The target was a DUF2652 domain-containing protein from a Fulvivirga species, and the binder was a 78-residue minibinder.

Target sequence: MIMSLDNPLTTRNANTKNGTIIIVDISGFTEFVYKTRLIEGKDILLRLLSCIIEKNKLGLCISEIEGGAVLFYHFGTPPSFKLLLDQFRVMNDYFMRHIENINSTLDSPLDLSLKMIGHYGPLTQYQIAGFSKLFGRAVLESHLLLKNAVNSNSYVLLTNDFLNRASFNFNEPNFSYYENEQCEMLRGVKKLCYRFYDFSCQTGTAW

Starting binder: RLHVLRARVSDEKKALFAEFEKEQGANVRFVDDGGIVTVYITSADPDPDHEVEFAYEVMLIALFLFGPRIFDDNFEIR

Folding the sequences together gives this model.
């Protein structure tokens, strides 16, 4: 039992600190749930989520796992742009290798892929039922942003709030290659602008 | 403006809500009916700047009550 409750509803303005939120989400999760039998789907989901968690090389804390998503966090500035993209590539390569293995045993292959959202902003942490959970405007904004206009199943989406805090090298070709800035008006509360880096075409080189 | 939110809420979340309700005065009302909670959230302020902050308040309360999936319209089809 917690002796002193850190109430996210009462302290959201007073005890808010800035932090980094990274959501890793499985694209195609809803259709997967509809298409698979309950027991088989549970085992597959647990294996895929484990792929994500096992490859957390940045040592980020986990706030929650919800459906096909893992919410990672760090109070403080984001990892460098290069470290984050390397982190996603490690997760994505391992995840896709597991998809290939699972599909070799199925008559109807799974169409699942991995995406990541990076955001930075005000958040707080609280305890409930023995779990440590994250709350605040940055958490809200990150969840709203999962529903976005990016036309890809596999990408890294980084908000300008994230990018303004992350270190990067201006001479990197990846920065100029990521000129796909877009903005979303999140349910009338905030306009968030972001860039995304499409990974759907990075499964190999020449044929 | 009046927003009404209903959810099944654990005893731990009810305690947090009770604490929050005391801070909000008449703007937030909380009714507990056997673990299903109804929250009434009101604002009469027409100021556009306050409207954005009020929208944040409503969505944060909704996020606390229901979790993040209430913002995914693709999952709310029954």
């Amino acid at each position: 039992m917690i002796m002193s409750l850190d109430n996210p509803l009462t302290t959201r303005n007073a005890n808010t600190k800035n932090g980094t939120i990274i959501i890793v989400d499985i694209s195609g999760f809803t259709e997967f749930v509809y298409k698979t039998r309950l027991i088989e789907g549970k085992d597959i989901l647990l294996r895929l989520l484990s792929c994500i968690i096992e490859k957390n090389k940045l040592g980020l804390c986990i706030s929650e796992i919800e459906g096909g998503a893992v919410l990672f966090y760090h109070f403080g500035t984001p990892p460098s742009f290069k470290l984050l993209l390397d982190q996603f590539r490690v997760m994505n390569d391992y995840f896709m290798r597991h998809i290939e293995n699972i599909n070799s045993t199925l008559d109807s292959p799974l169409d699942l892929s991995l995406k990541m959202i990076g955001h930075y902003g005000p958040l707080t942490q609280y305890q409930i039922a023995g779990f440590s959970k994250l709350f605040g405007r940055a958490v809200l904004e990150s969840h709203l942003l999962l529903k976005n206009a990016v036309n890809s199943n596999s990408y890294v989406l980084l908000t300008n709030d994230f990018l303004n805090r992350a270190s990067f090298n201006f001479n990197e070709p990846n920065f100029s290659y990521y000129e796909n800035e877009q903005c979303e008006m999140l349910r009338g509360v905030k306009k968030l602008c972001y860039r995304f880096y499409d990974f759907s075409c990075q499964t190999g080189t020449a044929w | 403006r009046l927003h009404v939110l209903r959810a099944r809420v654990s005893d731990e979340k009810k305690a947090l809500f009770a604490e929050f309700e005391k801070e909000q005065g008449a703007n937030v009302r909380f009714v507990d009916d056997g673990g299903i909670v109804t929250v009434y959230i009101t604002s009469a302020d027409p100021d556009p700047d306050h409207e954005v902050e009020f929208a944040y308040e409503v969505m944060l309360i909704a996020l606390f009550l229901f979790g993040p999936r209430i913002f995914d319209d693709n999952f709310e089809i029954r």

The site spanned the target's N-terminal loop, strand residues Y126 and F135, the helix around L140, and the stretch from R187 to V189. The binder faced it with three helices. All structures and effects came from comparing computed models, and none was measured. Each variant was built on the best design so far, called the reference.

## F20Q and F75L

Binder F20, in helix 1, lay against target L9 and T10, while F75, in strand 4, had no steady contact. The variant was predicted to lose much of its affinity. It could not be placed reliably on the target. Polar glutamine may have covered L9 poorly, though either edit could have disturbed the fold.

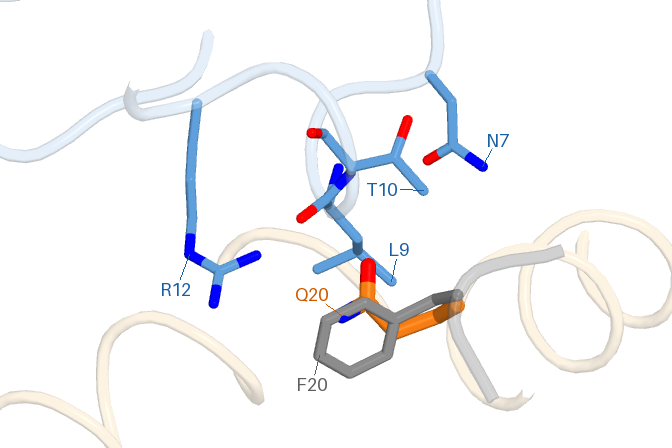
F20Q laid onto the earlier pose near target N7, L9, T10 and R12, with the old side chain gray, the new one orange and target residues blue. Each close-up shows one of several predicted models, with close polar atoms joined by dashes; the discussion ignores those that don't recur across predictions.

## F20L and E23A

These edits shortened binder F20 and its helix neighbour E23, which touched target T10. Following them, the binder was expected to bind less tightly. Leucine still reached target L9, but neither new residue held T10, and binder V52 left target V189. Reduced coverage of the N-terminal loop was a plausible cause.

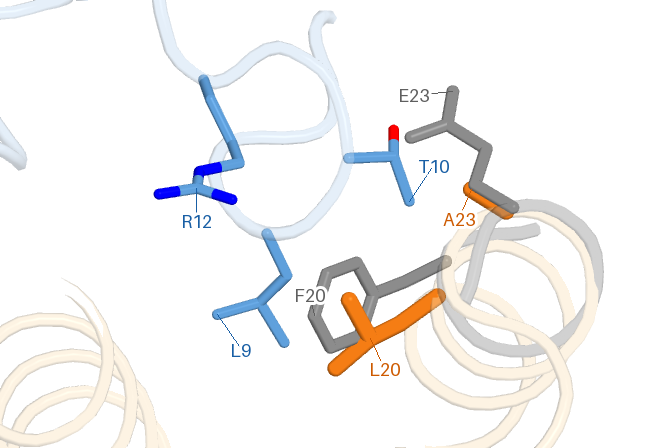
F20L and E23A near target L9, T10 and R12.

## F64S and P68Y

Binder F64, in helix 2, nestled among target P8, L9, Y126 and F135, and P68, in helix 3, met target E66 and H143. The pair likely made a far looser binder, with no dependable placement. Serine could hardly fill the phenylalanine's hydrophobic niche, and tyrosine may also have crowded the proline's position.

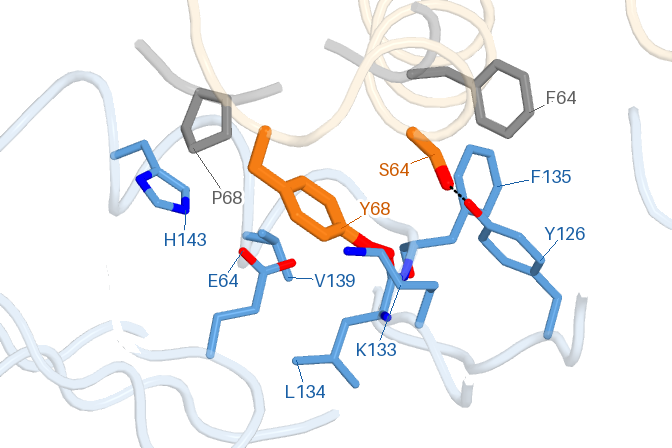
P68Y and F64S near target Y126, F135, V139 and H143.

## E12Y and F64E

Binder E12, in helix 1, rested on target I128, and F64 sat in its niche. Predicted binding was sharply reduced, and the pose became uncertain. Burying a carboxylate among nonpolar rings would be costly, although the tyrosine's share was unknown.

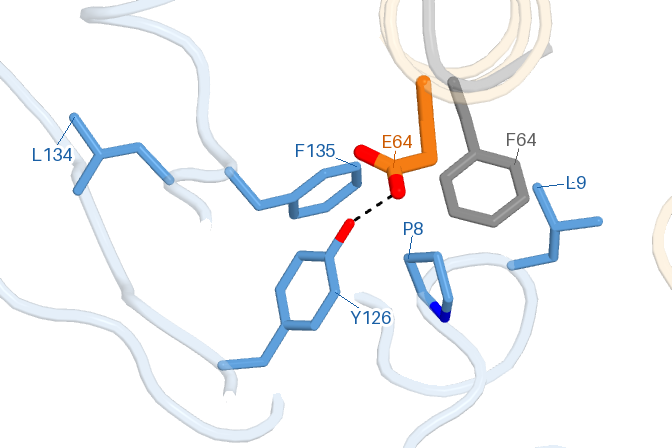
F64E near target P8, L9, Y126 and F135.

## E57Y and F71M

Binder E57, in helix 2, formed a salt bridge with target R12. F71, in helix 3, covered target L140 and L144, with a backbone hydrogen bond to R187. The predicted outcome was a loss of affinity. The pose shifted, tyrosine met target P8, and methionine kept the leucine contacts. The salt bridge and hydrogen bond both disappeared, which may have explained the decline.

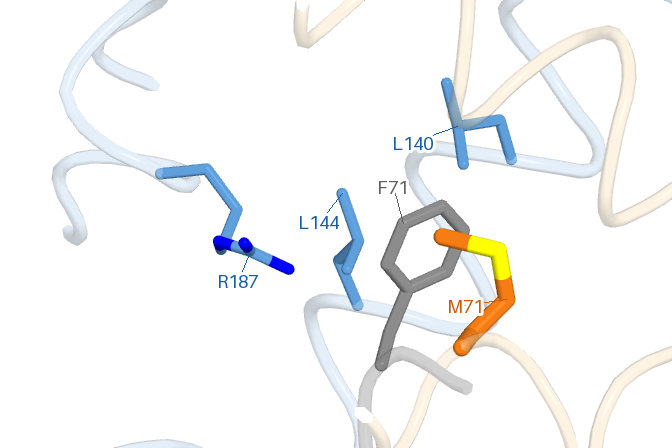
F71M near target L140, L144 and R187.

## L16H and E23Y

Binder L16, in helix 1, touched target N7 and shared a backbone hydrogen bond with it, while E23 met T10. This variant was predicted to lose considerable affinity. Histidine merely grazed target I128, and tyrosine took up L9 as binder F17 lost it. Helix 1 apparently sat less well against the loop.

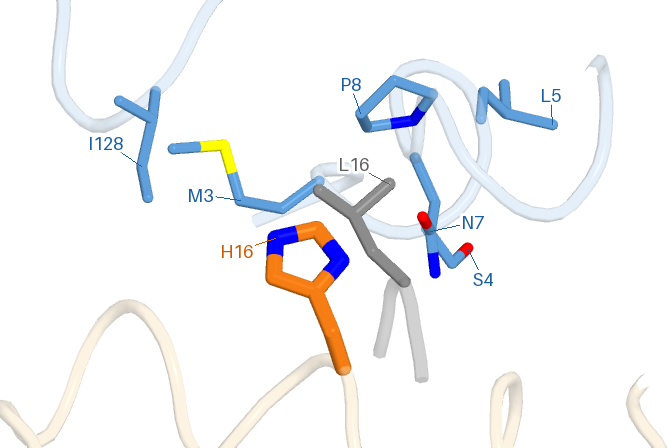
L16H near target M3, N7, P8 and I128.

## E12S and F75M

Binder E12 leaned on target I128, and F75 had no regular partner. After these edits, the modelled binder bound less tightly. Serine only brushed target F131, and methionine R187. The pose moved, taking binder L16 from target N7 to I128 and F131, but this exchange did not clearly explain the loss.

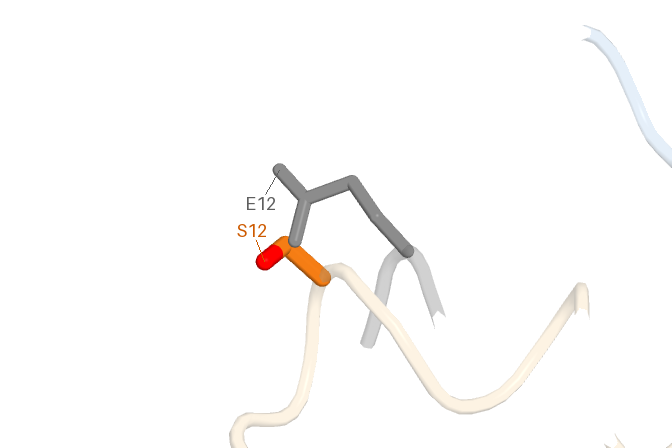
E12S with the old binder laid onto the new pose and no target residue close enough to draw.

## F20W and F64R

Both binder phenylalanines bordered target L9, with F64 also reaching P8, Y126 and F135. These edits likely made a much looser binder, and no trustworthy pose emerged. Positive charge at 64 seemed no more welcome than negative, though tryptophan's bulk could have contributed.

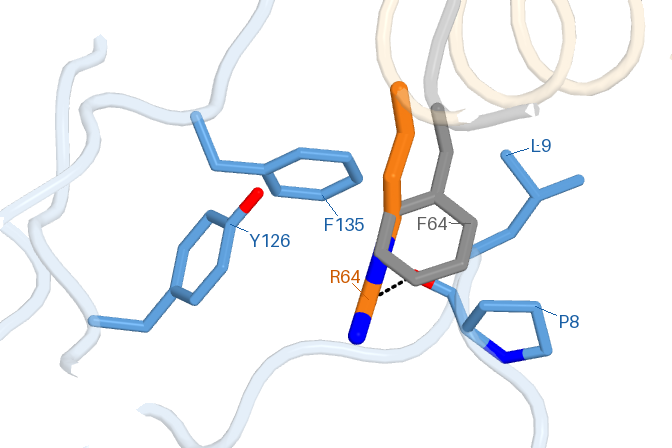
F64R near target P8, L9, Y126 and F135.

## L16D and V52Q

Binder L16 lay on target N7, and V52, in helix 2, on target V189. Computed binding fell steeply, leaving the placement unresolved. Both edits made nonpolar contact residues polar, and aspartate also suits helices poorly, so either could have been responsible.

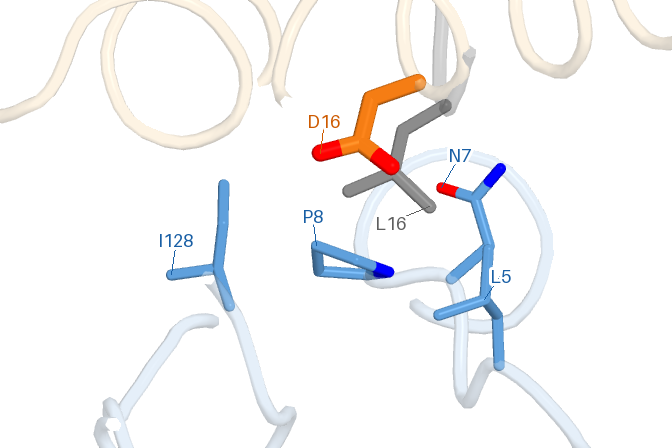
L16D laid onto the earlier pose near target L5, N7, P8 and I128.

## K13R and A55I

Binder K13, in helix 1, touched target I128, and A55, in helix 2, just reached V189. The prediction was a loss of affinity. Arginine kept I128 and hydrogen-bonded to target Y126, but came close to positively charged K133. Isoleucine engaged V189 while binder M59 lost it. Repulsion and this exchange may have outweighed the new bond.

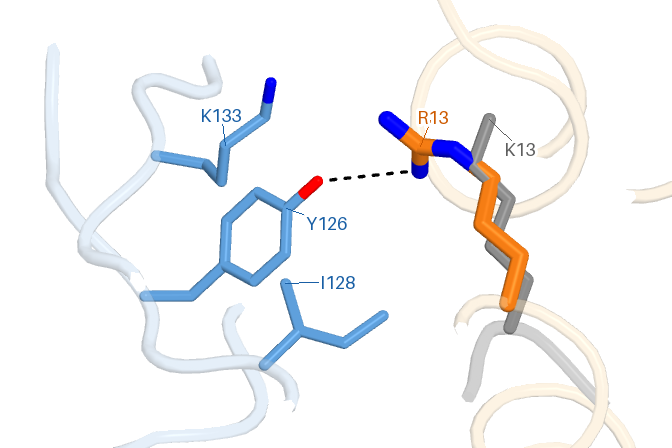
K13R near target Y126, I128 and K133, with the old binder laid onto the new pose.

## I61M and F64S

Binder I61, in helix 2, lacked a steady contact, whereas F64 occupied the niche by target Y126 and F135. The variant was predicted to lose a great deal of affinity. Again the model found no convincing placement. Every variant replacing F64 had fared this way, which pointed to its ring, although it was never changed alone.

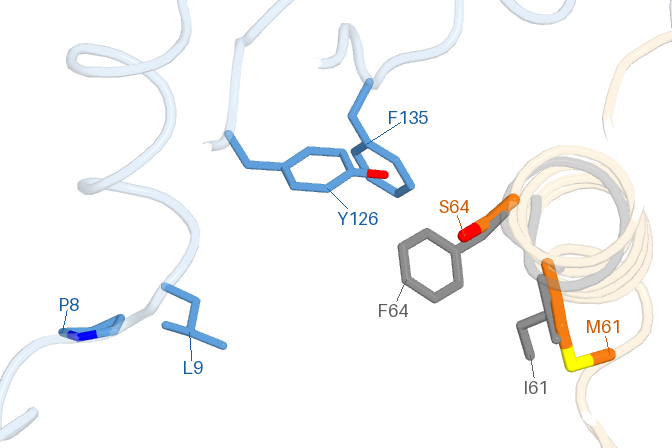
F64S and I61M near target P8, L9, Y126 and F135.

## Y56M and L63M

In helix 2, binder Y56 lay across target R137, L140 and V189 and hydrogen-bonded to E141, while L63 touched F135 and L140. With both edits, the binder was expected to bind about as tightly as the reference, which was retained. Binder M56 lost the hydrogen bond and V189 but reached target K190, and M63 added V139. Flexible nonpolar chains apparently covered this surface adequately.

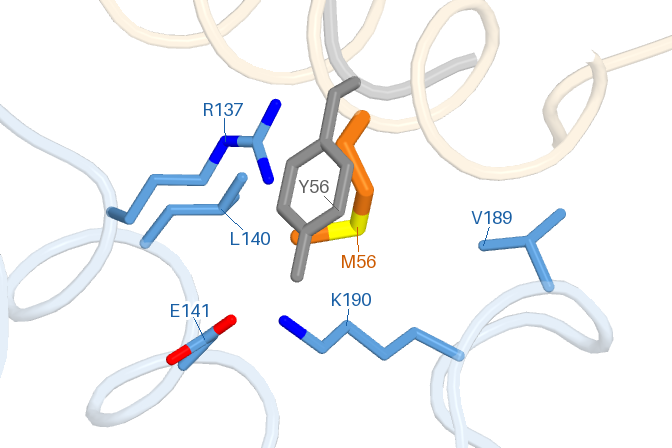
Y56M near target R137, L140, E141, V189 and K190.

## H50K and D72R

Neither binder H50, in a loop, nor D72, in helix 3, contacted the target consistently. The edits likely made a tighter binder, and both were carried into a new reference. Lysine found no partner, but arginine lay along target H143, L146 and K147, and the backbone hydrogen bond to R187 passed from binder F71 to R72. Arginine's long reach was the likelier explanation, though the edits were not separated.

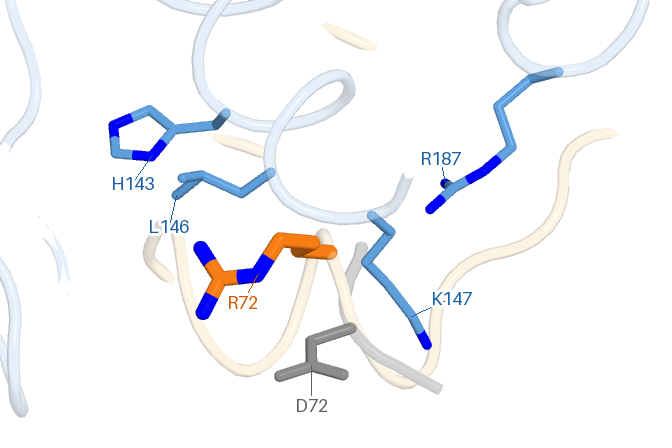
D72R near target H143, L146, K147 and R187.

## K13Q and I61F

In the new reference, binder K13 skimmed target I128, and I61 skimmed L9. Predicted binding improved, and this variant became the reference. Neither new side chain held a steady contact. Binder F64 gained target N7 as L16 released it, and binder I77 reached R187. The benefit may have been indirect, since contacts at the edited positions did not explain it.

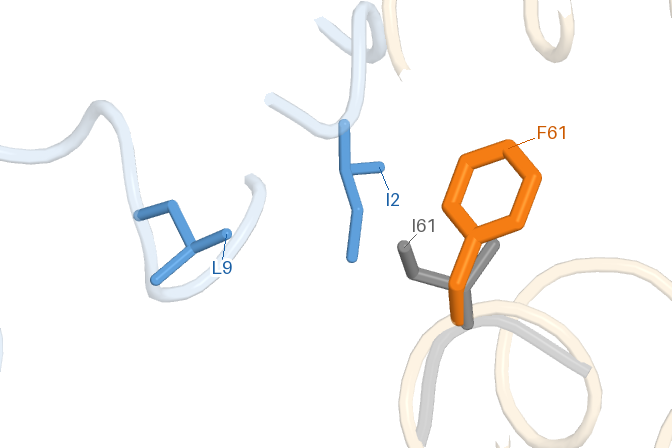
I61F near target I2 and L9.

## A55W and F75D

Binder A55 now touched target V189, and F75 lay against R187 with a backbone hydrogen bond. The predicted outcome was essentially unchanged affinity, so the reference stayed. Tryptophan spread over target L144, L186, R187, V189 and K190, and aspartate formed a salt bridge with K147. However, binder M59, R72 and position 75 lost their R187 contacts, perhaps cancelling those gains.

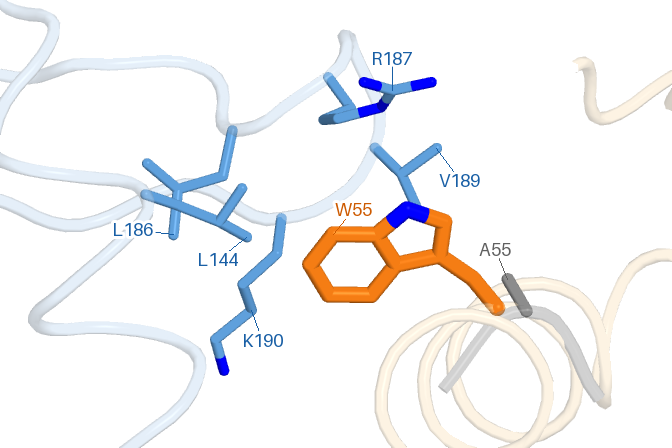
A55W near target L144, L186, R187, V189 and K190.

## The resulting design

The best design carried K13Q, H50K, I61F and D72R. It had a confidently modelled interface and was predicted to bind far better than the start.

Final binder: RLHVLRARVSDEQKALFAEFEKEQGANVRFVDDGGIVTVYITSADPDPDKEVEFAYEVMLFALFLFGPRIFRDNFEIR

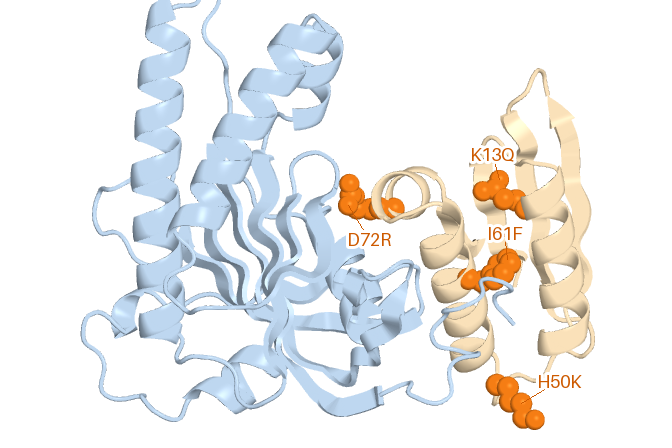
The final complex, with the target pale blue, the binder pale orange and side chains differing from the start as orange spheres.

The predictions favored a hydrophobic centre, with binder F64 beside target P8, Y126 and F135, and binder M59, L60, L63 and F71 around target L140. Methionines at binder 56 and 63 were tolerated together. At the rim, the preferred design paired binder E53 with target R137 and D73 with K147, placed a long arginine at 72, and held target R187 through backbone hydrogen bonds from R72 and F75.

Because edits came in pairs, the cautions remained inferences. The models argued against small polar or charged residues at binder 64, against replacing L16 or F20 with polar side chains, and against bringing positive charge close to target K133. Added contacts did not reliably raise predicted affinity when existing ones were given up.